# Building a helical binder against a tyrosine-rich methyltransferase surface

One tyrosine sits at the center of this site, its ring open to solvent and its hydroxyl free to form hydrogen bonds. Other tyrosines flank it along the same target helix, so a binder here must satisfy both greasy ring faces and polar ring edges. The target is a bacterial C-methyltransferase domain-containing protein, and the binder is an 83-residue minibinder. Everything below, structures and binding outcomes alike, is computed and not measured.

Target sequence: MTPKGVTEKSRLTYEYIQYSYNFYKNARQKLRDLYSDLERKGVKRIVFYGASDLAEIAYLSLQETNLELVAVVDDEKMGKKFMRFAVAGPAILGSVAHDVILITSINSTQIILRNIAAMGISPQDVVQIG

Starting binder sequence: SKEEKLKKLKDQLKGELEKLEDSIKNGEISKEFIKEAMKVFEKAEKELKKIADDDEDDPLGIEARILLKILKIFISALKILNQ

Folding the sequences together gives this model.
């Protein structure tokens, strides 16, 4: 049988499908490793910065641990629901007791890092997935 | 059990993705193949929704909702390809 050749549309479609599935699987594994490391360091209380699809995966992985999510913050989604939480503005980082801030945004990491630094929060209290 | 059902659905998705990859590598993508893949994904979507609705606050329900979002991408992409 002579191959008809895979069209560009077919390959791009498969790559998009595969990318979406691999993103989930890779994020789950990275989060398991990250949370294991945080537990070994004695971390107990985490804030998510970014109420995103990545945050949902991070929350799922968190349920496998003894770590506690104490707040979810987002610059744009204040007042929306994330799981059992009401999404707060980042100003609560000055009042909510927490051990680390996990960046759970896909596209806004540099802006978030700048906002955290502007609040006087030590960069050693900030963790990224990957 | 819900845990066993979710595992079977995840294995089913993995298997269907492997079939899709093989078909692309072999240049053997047909409308019949796309329609069958869509059937598999749509059936999985219905089963995942049952898990998500039945137990929305535990990890099985949370994972089911995440996988539903991913499956909507799969189905939408295949619909475009099937046009």
């Amino acid at each position: 049988m002579t191959p008809k050749g895979v069209t560009e549309k077919s390959r791009l479609t498969y790559e998009y499908i595969q990318y979406s599935y691999n993103f989930y699987k890779n994020a789950r594994q990275k989060l398991r490793d990250l949370y294991s490391d945080l537990e070994r360091k004695g971390v107990k209380r985490i804030v998510f910065y970014g109420a995103s699809d990545l945050a949902e995966i991070a929350y799922l992985s968190l349920q496998e641990t003894n770590l506690e999510l104490v707040a979810v913050v987002d610059d744009e989604k204040m007042g929306k629901k994330f799981m059992r939480f009401a999404v707060a503005g980042p100003a609560i980082l000055g009042s909510v007791a927490h051990d680390v801030i996990l960046i759970t945004s896909i596209n806004s990491t540099q802006i978030i890092l700048r906002n955290i630094a502007a609040m006087g929060i030590s960069p050693q209290d900030v963790v990224q997935i990957g | 059990s819900k845990e066993e059902k979710l595992k079977k659905l995840k294995d089913q998705l993995k298997g269907e993705l492997e079939k899709l990859e093989d078909s692309i590598k072999n240049g053997e993508i047909s409308k019949e193949f796309i329609k069958e893949a869509m059937k598999v994904f749509e059936k999985a979507e219905k089963e995942l929704k049952k898990i998500a609705d039945d137990d929305e606050d535990d990890p099985l329900g949370i994972e089911a909702r995440i996988l539903l979002k991913i499956l909507k991408i799969f189905i939408s992409a295949l619909k475009i390809l099937n046009q």

The central residue is target Tyr21, with target Tyr14, Ile17 and Tyr24 on the same helix. The binder lays two helices across this surface. Helix 1 brings Leu17, Leu20 and Ile24; helix 3 brings Ile66, Ile70 and Phe74. Around this greasy middle, binder Glu63 hydrogen-bonds to target Tyr24, and binder Lys69 forms salt bridges with target Asp53 and Glu56. This starting design is the first current lead.

## The end of helix 1, near Tyr14

The first variant carries isoleucine 24 to phenylalanine and asparagine 26 to alanine, both near the end of the binder's helix 1. Isoleucine 24 rests against target Arg11 and Tyr14, while asparagine 26 has no lasting contact with the target.

By the model, this variant is more likely to bind than the starting design, and it becomes the current lead. Phenylalanine 24 keeps both neighbors and adds target Val6; alanine 26 still touches nothing. The larger aromatic side chain probably helps by covering more greasy surface, though the two mutations are not separated.

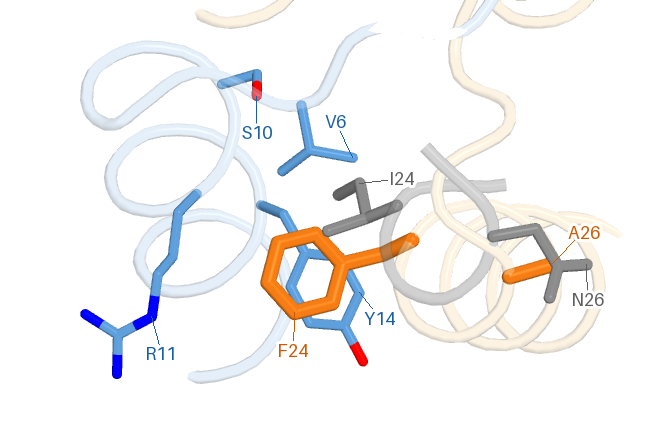
Isoleucine 24 to phenylalanine and asparagine 26 to alanine, near target Val6, Ser10, Arg11 and Tyr14, with the old side chain in gray, the new one in orange and the target's residues in blue. These views use one predicted model apiece and draw its polar contacts as dashes; the text follows the consensus of the predictions, so the two can differ.

## Helix 1 beside Tyr21

Next come lysine 14 to glutamate, in the middle of helix 1, and isoleucine 29 to methionine, in the loop that follows. Lysine 14 only grazes target Tyr21, and isoleucine 29 makes similarly light contact with target Thr2 and Gly5.

The model again rates the variant more likely to bind, and it is the new current lead. Glutamate 14 now hydrogen-bonds to target Tyr21 and lies against it, while methionine 29 lightly meets target Ser10. An acid may suit position 14 because the positively charged target Lys25 is close by.

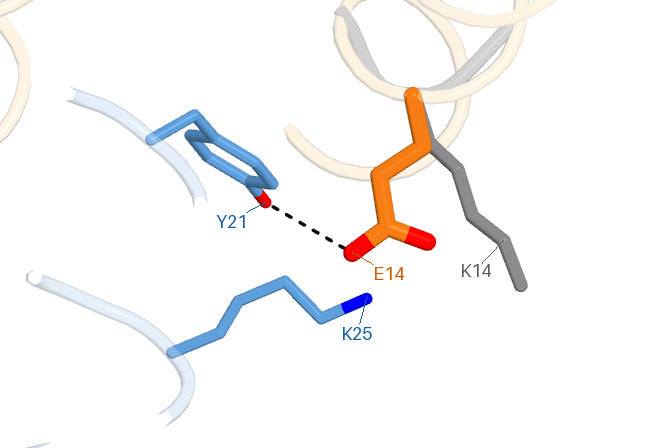
Lysine 14 to glutamate, beside target Tyr21 and Lys25.

The following variant combines lysine 10 to glutamine, glutamate 14 to tyrosine and glutamate 56 to valine. Lysine 10 makes slight contact with target Tyr21; glutamate 14 holds the hydrogen bond just described; glutamate 56, in the loop before helix 3, forms a salt bridge with target Lys81.

This one is far less likely to bind, by the model, so the current lead stays. Tyrosine 14 has only a faint contact with target Tyr21, glutamine 10 only a faint one with target Tyr24, and valine 56 reaches nothing. The loss of two negative charges near target lysines is a plausible reason, but the three mutations cannot be told apart.

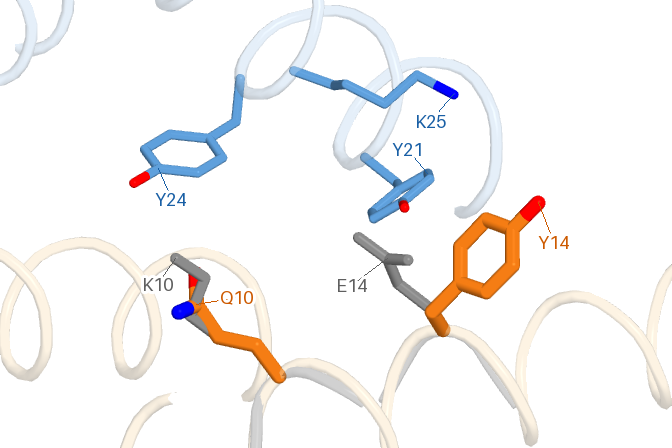
Glutamate 14 to tyrosine and lysine 10 to glutamine, near target Tyr21, Tyr24 and Lys25.

A gentler change at the same position, glutamate 14 to glutamine, is paired with glutamate 63 to proline in helix 3. Glutamate 14 bonds to target Tyr21 as before. Glutamate 63 hydrogen-bonds to target Tyr24 and also lies against target Leu60.

The variant is far less likely to bind, by the model, and the lead is unchanged. The predicted complex is too uncertain for its new contacts to be read. Proline disturbs the regular hydrogen bonding of a helix, which may matter here, but glutamine's share remains unknown.

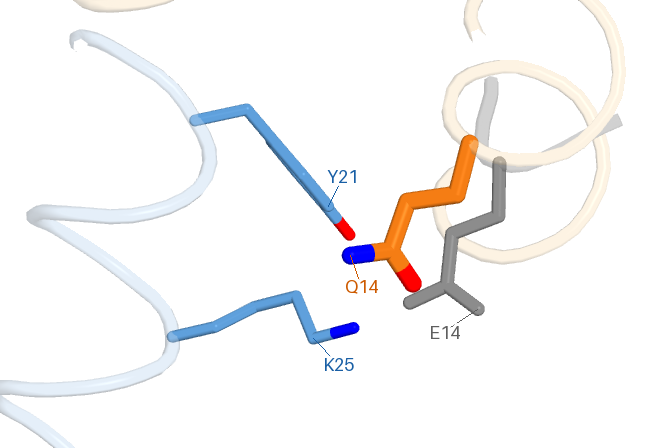
Glutamate 14 to glutamine, laid onto the earlier design's pose, near target Tyr21 and Lys25.

## Glu63 and the loop before helix 3

Three mutations arrive together: phenylalanine 24 to lysine, glutamate 56 to tyrosine and glutamate 63 to glutamine. Phenylalanine 24 covers target Pro3, Val6, Arg11 and Tyr14. Glutamate 56 pairs with target Lys81, and glutamate 63 bonds to target Tyr24.

By the model, the result is far less likely to bind than the current lead, which stands. Lysine 24 keeps target Arg11 and Tyr14 but gives up Pro3 and Val6. Tyrosine 56 moves to target Met83, and glutamine 63 keeps Leu60 but loses Tyr24. The variant sheds a salt bridge and a hydrogen bond at once, a likely but unresolved cause.

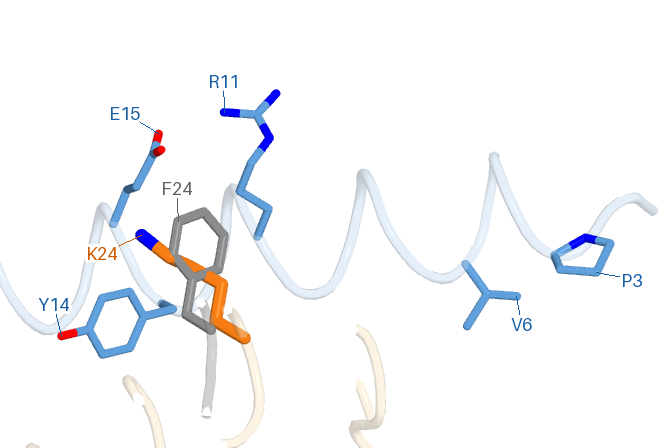
Phenylalanine 24 to lysine, near target Pro3, Val6, Arg11, Tyr14 and Glu15.

Position 63 is tested again with glutamate to aspartate, which keeps the charge but shortens the side chain. With it comes aspartate 57 to alanine, in the loop, where the aspartate hydrogen-bonds to target Tyr59 and forms a salt bridge with target Arg84.

The model calls this variant less likely to bind, a plainer and smaller drop than the last, and the lead is kept. Aspartate 63 retains the hydrogen bond to target Tyr24 but no longer rests against its ring; alanine 57 has no contact left. The shorter acid and the lost salt bridge could each contribute.

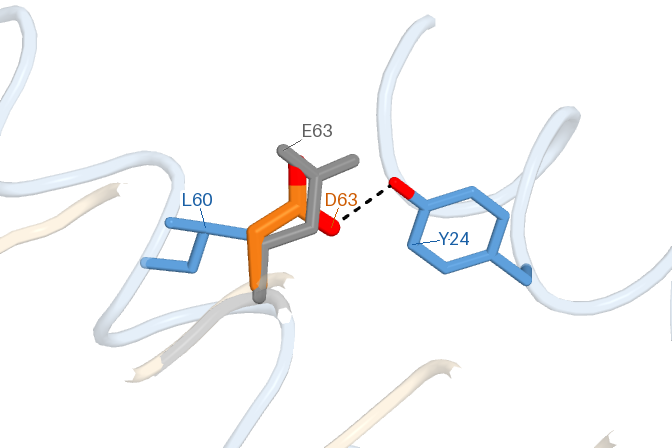
Glutamate 63 to aspartate, near target Tyr24 and Leu60.

## Helix 3 across Ile17 and Tyr21

Farther along helix 3, isoleucine 70 becomes tyrosine and phenylalanine 74 becomes leucine. Isoleucine 70 sits against target Tyr24, and phenylalanine 74 lies across target Ile17 and Tyr21.

This variant is far less likely to bind, by the model, so the lead does not change. Tyrosine 70 gains a hydrogen bond to the backbone of target Ser20, yet leucine 74 keeps Ile17 and loses Tyr21. One reading is that leucine is too small, and lacks the ring, to cover the central tyrosine, although tyrosine 70 may share the blame.

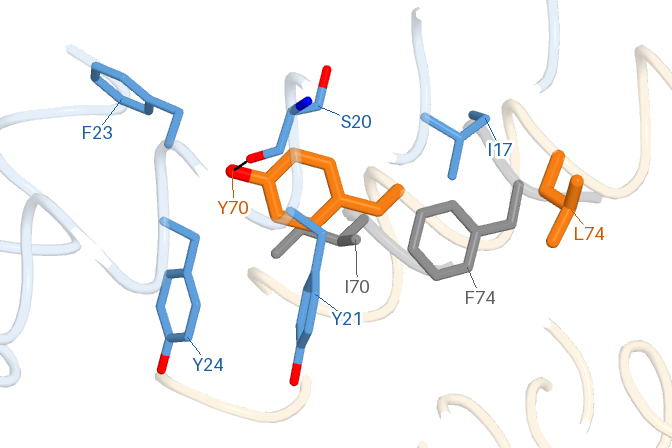
Isoleucine 70 to tyrosine and phenylalanine 74 to leucine, near target Ile17, Ser20, Tyr21, Phe23 and Tyr24.

The same two positions change again: isoleucine 70 to methionine and phenylalanine 74 to tryptophan, together with lysine 25 to methionine in helix 1. The old residues at 70 and 74 have the contacts given above, and lysine 25 merely brushes target Pro3.

Now the model finds the variant more likely to bind, and it becomes the current lead. Tryptophan 74 touches target Tyr16, Ile17 and Tyr21 and hydrogen-bonds to target Ser20. Methionine 70 reaches target Ser20, Tyr21 and Tyr24, while methionine 25 is only lightly in touch with target Tyr14. The larger aromatic surface at 74 is a reasonable explanation, with the other two mutations as possible partners.

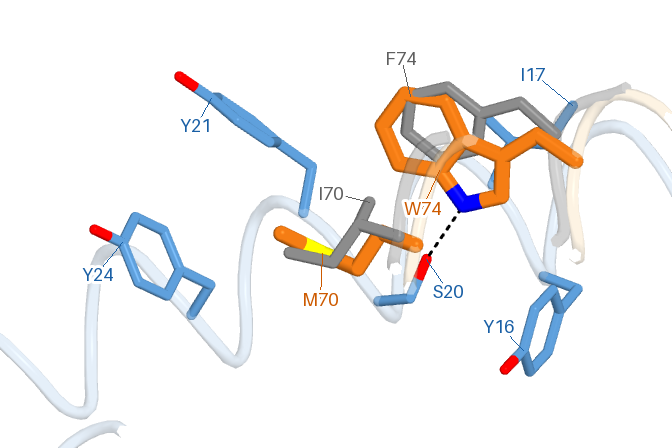
Phenylalanine 74 to tryptophan and isoleucine 70 to methionine, near target Tyr16, Ile17, Ser20, Tyr21 and Tyr24.

## Away from the contact surface

Aspartate 11 to alanine, in helix 1, and alanine 64 to serine, in helix 3, are both at positions without lasting target contact.

The variant is about as likely to bind as the current lead, by the model, and the lead stays. Neither new residue finds a contact, which fits the flat result.

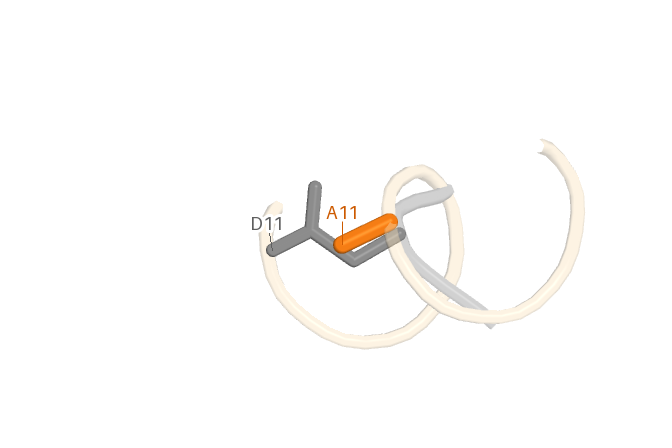
Aspartate 11 to alanine, with no target residue close enough to be drawn.

## The rims of the two helices

Glutamate 21 to lysine reverses a charge on helix 1, where glutamate lies against target Tyr14. Arginine 65 to tyrosine, on helix 3, replaces a residue that has no steady partner.

By the model, binding is neither more nor less likely, and the lead remains. Lysine 21 still lies against target Tyr14, and tyrosine 65 has slight contact with target Glu56 and Met83. The preserved contact at 21 may explain why the charge matters little.

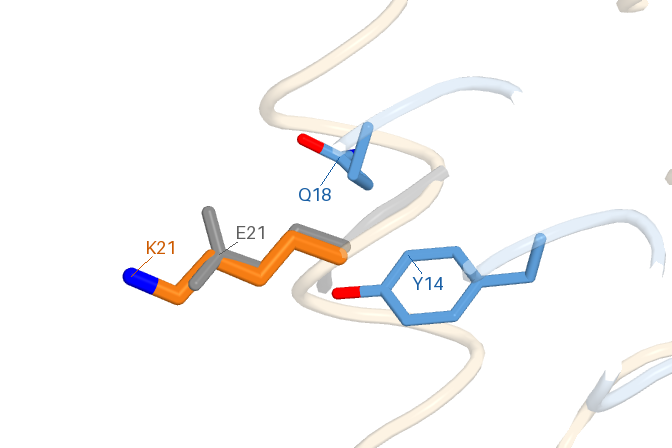
Glutamate 21 to lysine, near target Tyr14 and Gln18.

On helix 3, isoleucine 73 to arginine changes a residue resting against target Tyr16, and isoleucine 80 to serine changes one with no target contact.

The variant comes out equally likely to bind, by the model, with no change of lead. Arginine 73 stays on target Tyr16 and adds a salt bridge to target Asp53, and the backbone at serine 80 hydrogen-bonds to target Lys9. Meanwhile, binder tryptophan 74 loses target Tyr16, which perhaps offsets the gains.

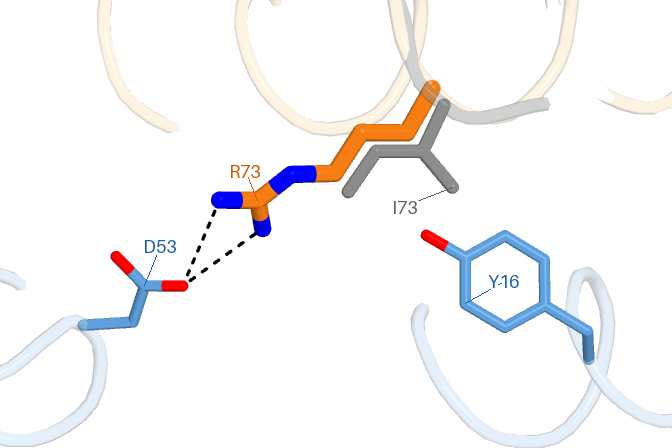
Isoleucine 73 to arginine, near target Tyr16 and Asp53.

Three of these rim mutations are then combined: glutamate 21 to lysine, arginine 65 to tyrosine and isoleucine 80 to serine. Of the old residues, only glutamate 21 has a target contact, with Tyr14.

The model sees no real difference from the current lead, which is retained. Lysine 21 keeps target Tyr14, tyrosine 65 settles against target Met83, and serine 80 hydrogen-bonds to target Lys9 through both backbone and side chain. Why these additions bring no gain is not evident from the contacts.

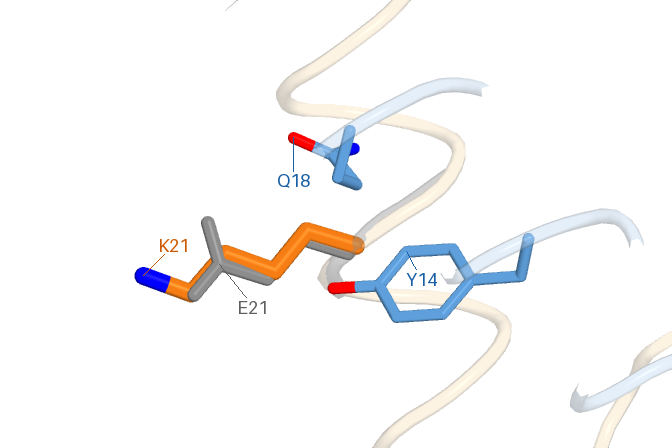
Glutamate 21 to lysine, near target Tyr14 and Gln18.

Another combination joins arginine 65 to tyrosine, isoleucine 73 to arginine and isoleucine 80 to serine. Here isoleucine 73, against target Tyr16, is the only old residue in contact.

Again the variant is about as likely to bind, by the model, and the lead holds. Tyrosine 65 meets target Met83, arginine 73 pairs with target Asp53, and serine 80 bonds to target Lys9. However, binder glutamate 56 loses its salt bridge with target Lys81, so gains and losses may cancel.

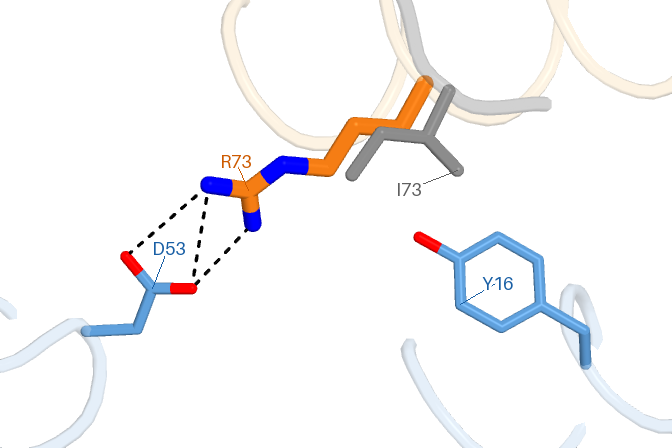
Isoleucine 73 to arginine, near target Tyr16 and Asp53.

The remaining pairing puts glutamate 21 to lysine beside isoleucine 73 to arginine and isoleucine 80 to serine. The old residues at 21 and 73 rest against target Tyr14 and Tyr16; isoleucine 80 is unengaged.

Its likelihood of binding is essentially level with the lead's, by the model, so nothing is carried forward. All three new residues repeat their earlier contacts, including the salt bridge from arginine 73 to target Asp53. The contacts alone do not show why the extra polar bonds add nothing.

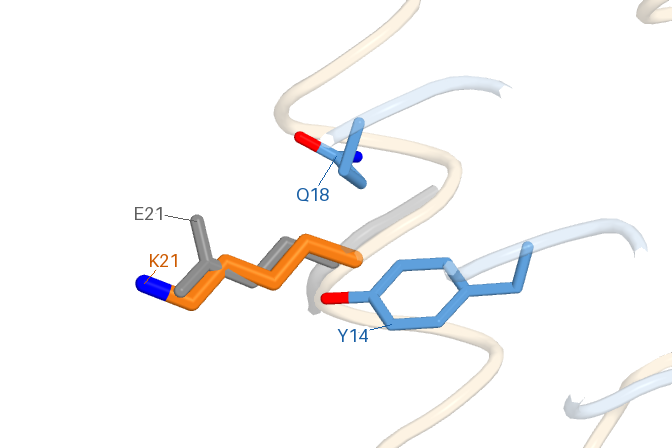
Glutamate 21 to lysine, near target Tyr14 and Gln18.

Glutamate 4 to alanine, early in helix 1, and aspartate 53 to threonine, in the loop before helix 3, both replace residues with no target contact.

The variant is no more and no less likely to bind, by the model, and the lead is kept. The new residues also touch nothing. Nearby, binder glutamate 56 trades its salt bridge with target Lys81 for a hydrogen bond from its backbone to target Tyr59, a swap that may balance out.

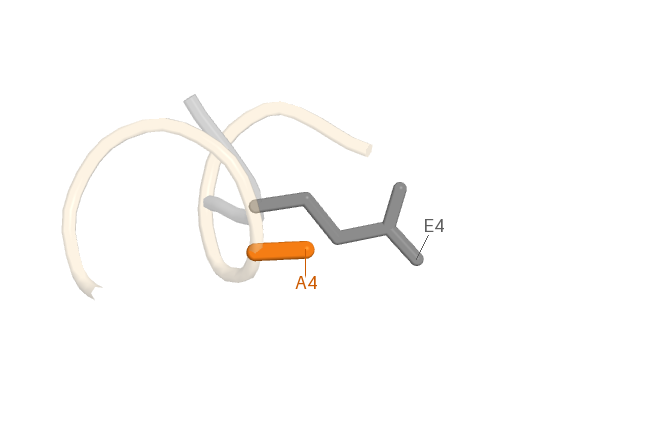
Glutamate 4 to alanine, with no target residue close enough to be drawn.

## The greasy middle, from Tyr14 to Tyr24

Leucine 20 to aspartate places a charge in helix 1 where leucine covers target Tyr14 and Ile17. Methionine 70 to leucine alters the helix 3 residue that lies against target Ser20, Tyr21 and Tyr24.

This variant is less likely to bind, by the model, and the lead stays. Aspartate 20 keeps target Tyr14 but drops Ile17, and leucine 70 is only loosely in touch with its three neighbors. A charged group is a poor match for greasy Ile17, which may be part of the cause.

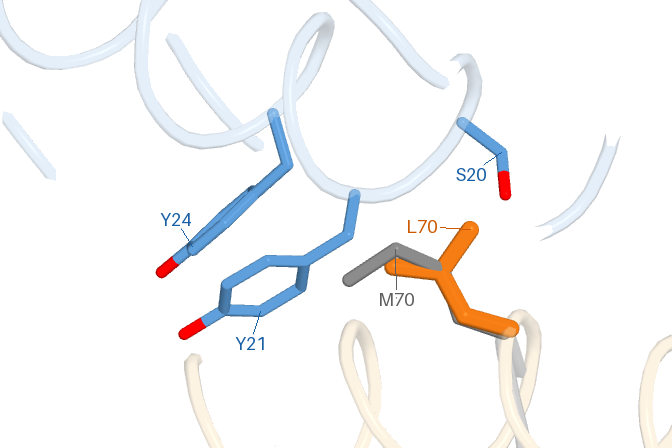
Methionine 70 to leucine, near target Ser20, Tyr21 and Tyr24.

Leucine 20 changes next to tyrosine, accompanied by glutamate 63 to asparagine. The leucine covers target Tyr14 and Ile17; the glutamate bonds to target Tyr24 and lies against both Tyr24 and Leu60.

By the model, the pair is less likely to bind than the lead, which remains. Tyrosine 20 keeps both of its neighbors. Asparagine 63 keeps the hydrogen bond but no longer rests against target Tyr24, possibly because it is shorter, as aspartate was.

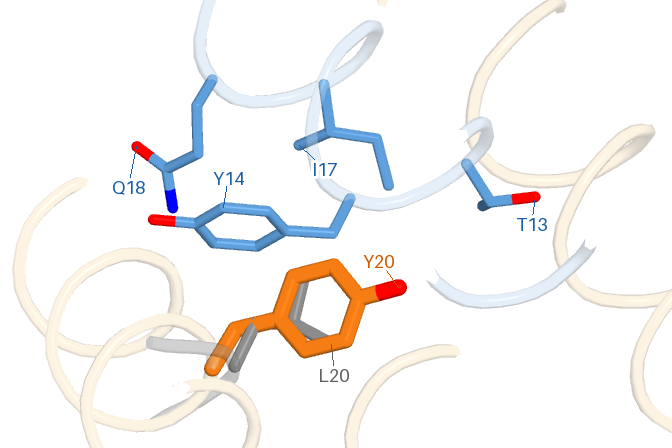
Leucine 20 to tyrosine, near target Thr13, Tyr14, Ile17 and Gln18.

Two more helix 1 positions change with leucine 17 to valine and phenylalanine 24 to arginine. Leucine 17 lies against target Tyr21, and its backbone hydrogen-bonds to target Gln18. Phenylalanine 24 covers target Pro3, Val6, Arg11 and Tyr14.

The model puts this variant level with the current lead, which is not replaced. Valine 17 touches target Ile17, Gln18 and Tyr21. Arginine 24 gives up Pro3 and Val6 but forms a salt bridge with target Glu15, which may compensate for the lost greasy contact.

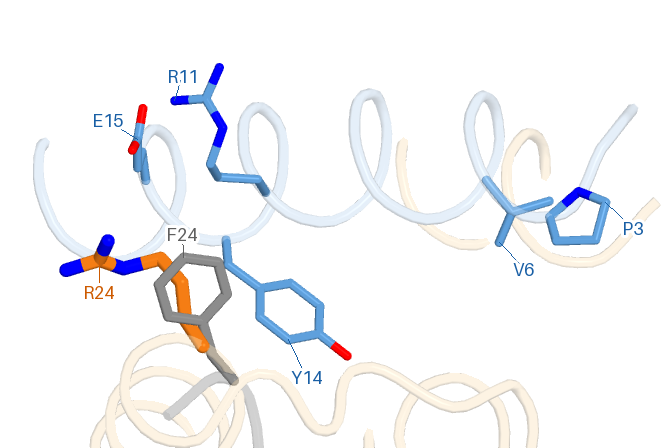
Phenylalanine 24 to arginine, near target Pro3, Val6, Arg11, Tyr14 and Glu15.

Finally, leucine 67 to phenylalanine, on helix 3, joins glutamate 21 to lysine and arginine 65 to tyrosine. Leucine 67 has only light contact with target Tyr21 and Tyr24, glutamate 21 rests against target Tyr14, and arginine 65 is free.

The variant is about as likely to bind as the lead, by the model. Phenylalanine 67 sits firmly against target Tyr21 and Tyr24, and tyrosine 65 against target Met83, but binder glutamate 56 loses contact with target Met83 and Arg84. That exchange may explain the even result.

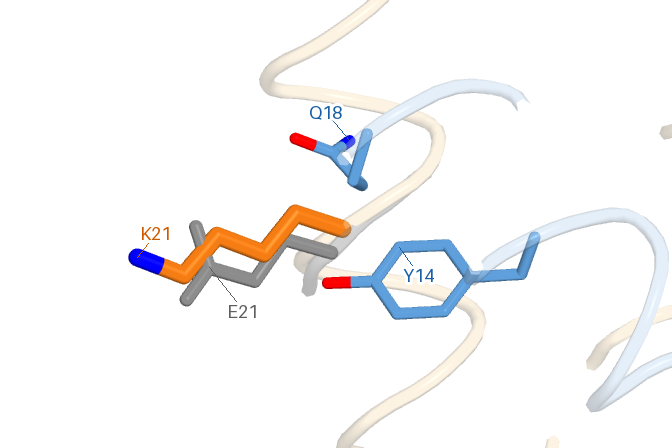
Glutamate 21 to lysine, near target Tyr14 and Gln18.

## The whole complex

The best design overall is therefore the lead set by tryptophan 74, methionine 70 and methionine 25, which also carries phenylalanine 24, alanine 26, glutamate 14 and methionine 29. By the model, it is far more likely to bind than the starting design.

Final binder sequence: SKEEKLKKLKDQLEGELEKLEDSFMAGEMSKEFIKEAMKVFEKAEKELKKIADDDEDDPLGIEARILLKMLKIWISALKILNQ

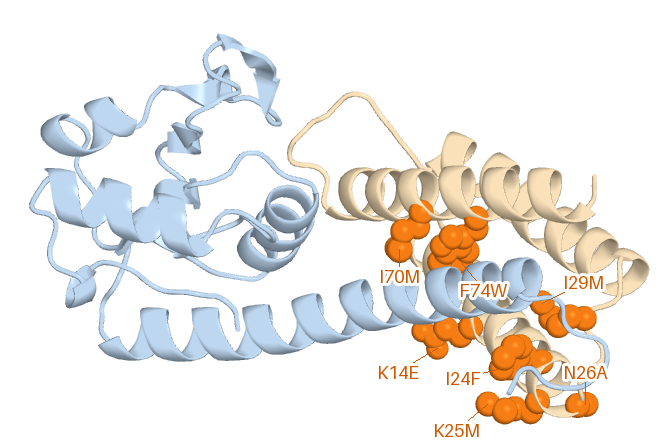
The whole final complex, with the target in pale blue, the binder in pale orange and the side chains that differ from the start as orange spheres.

## What this target wants from a binder

The predictions favor a broad greasy center with acids placed at its edge. At binder position 74, facing target Ile17 and Tyr21, they favor a large aromatic: tryptophan appears in an improved variant, leucine in a much weaker one. Beside it, methionine at 70 is favored over the tyrosine and leucine tried, though always with other mutations present.

On helix 1, leucine at 20 suits target Tyr14 and Ile17; aspartate and tyrosine there both accompany losses. Phenylalanine at 24 covers the neighboring patch well. Arginine is tolerated there alongside valine 17, whereas lysine appears only in a failing trio.

Glutamate is the predicted choice at 14, by target Tyr21 and Lys25, and at 63, by target Tyr24. Glutamine, aspartate, asparagine and proline at 63 all come with weaker predictions, so both the length and the acid group seem worth keeping. None of those changes was tested alone. Glutamate at 56 is also a cautious choice: valine and tyrosine occur in much weaker variants, yet its salt bridge to target Lys81 can disappear without a predicted penalty.

Positions 21, 65, 73 and 80 accept the changes tried, but new contacts there bring no predicted gain. What the predictions advise against is shrinking the aromatic at 74, putting a charge at 20, shortening the acid at 63 or placing a proline there. An added hydrogen bond or salt bridge is not, by itself, a sign of a better binder.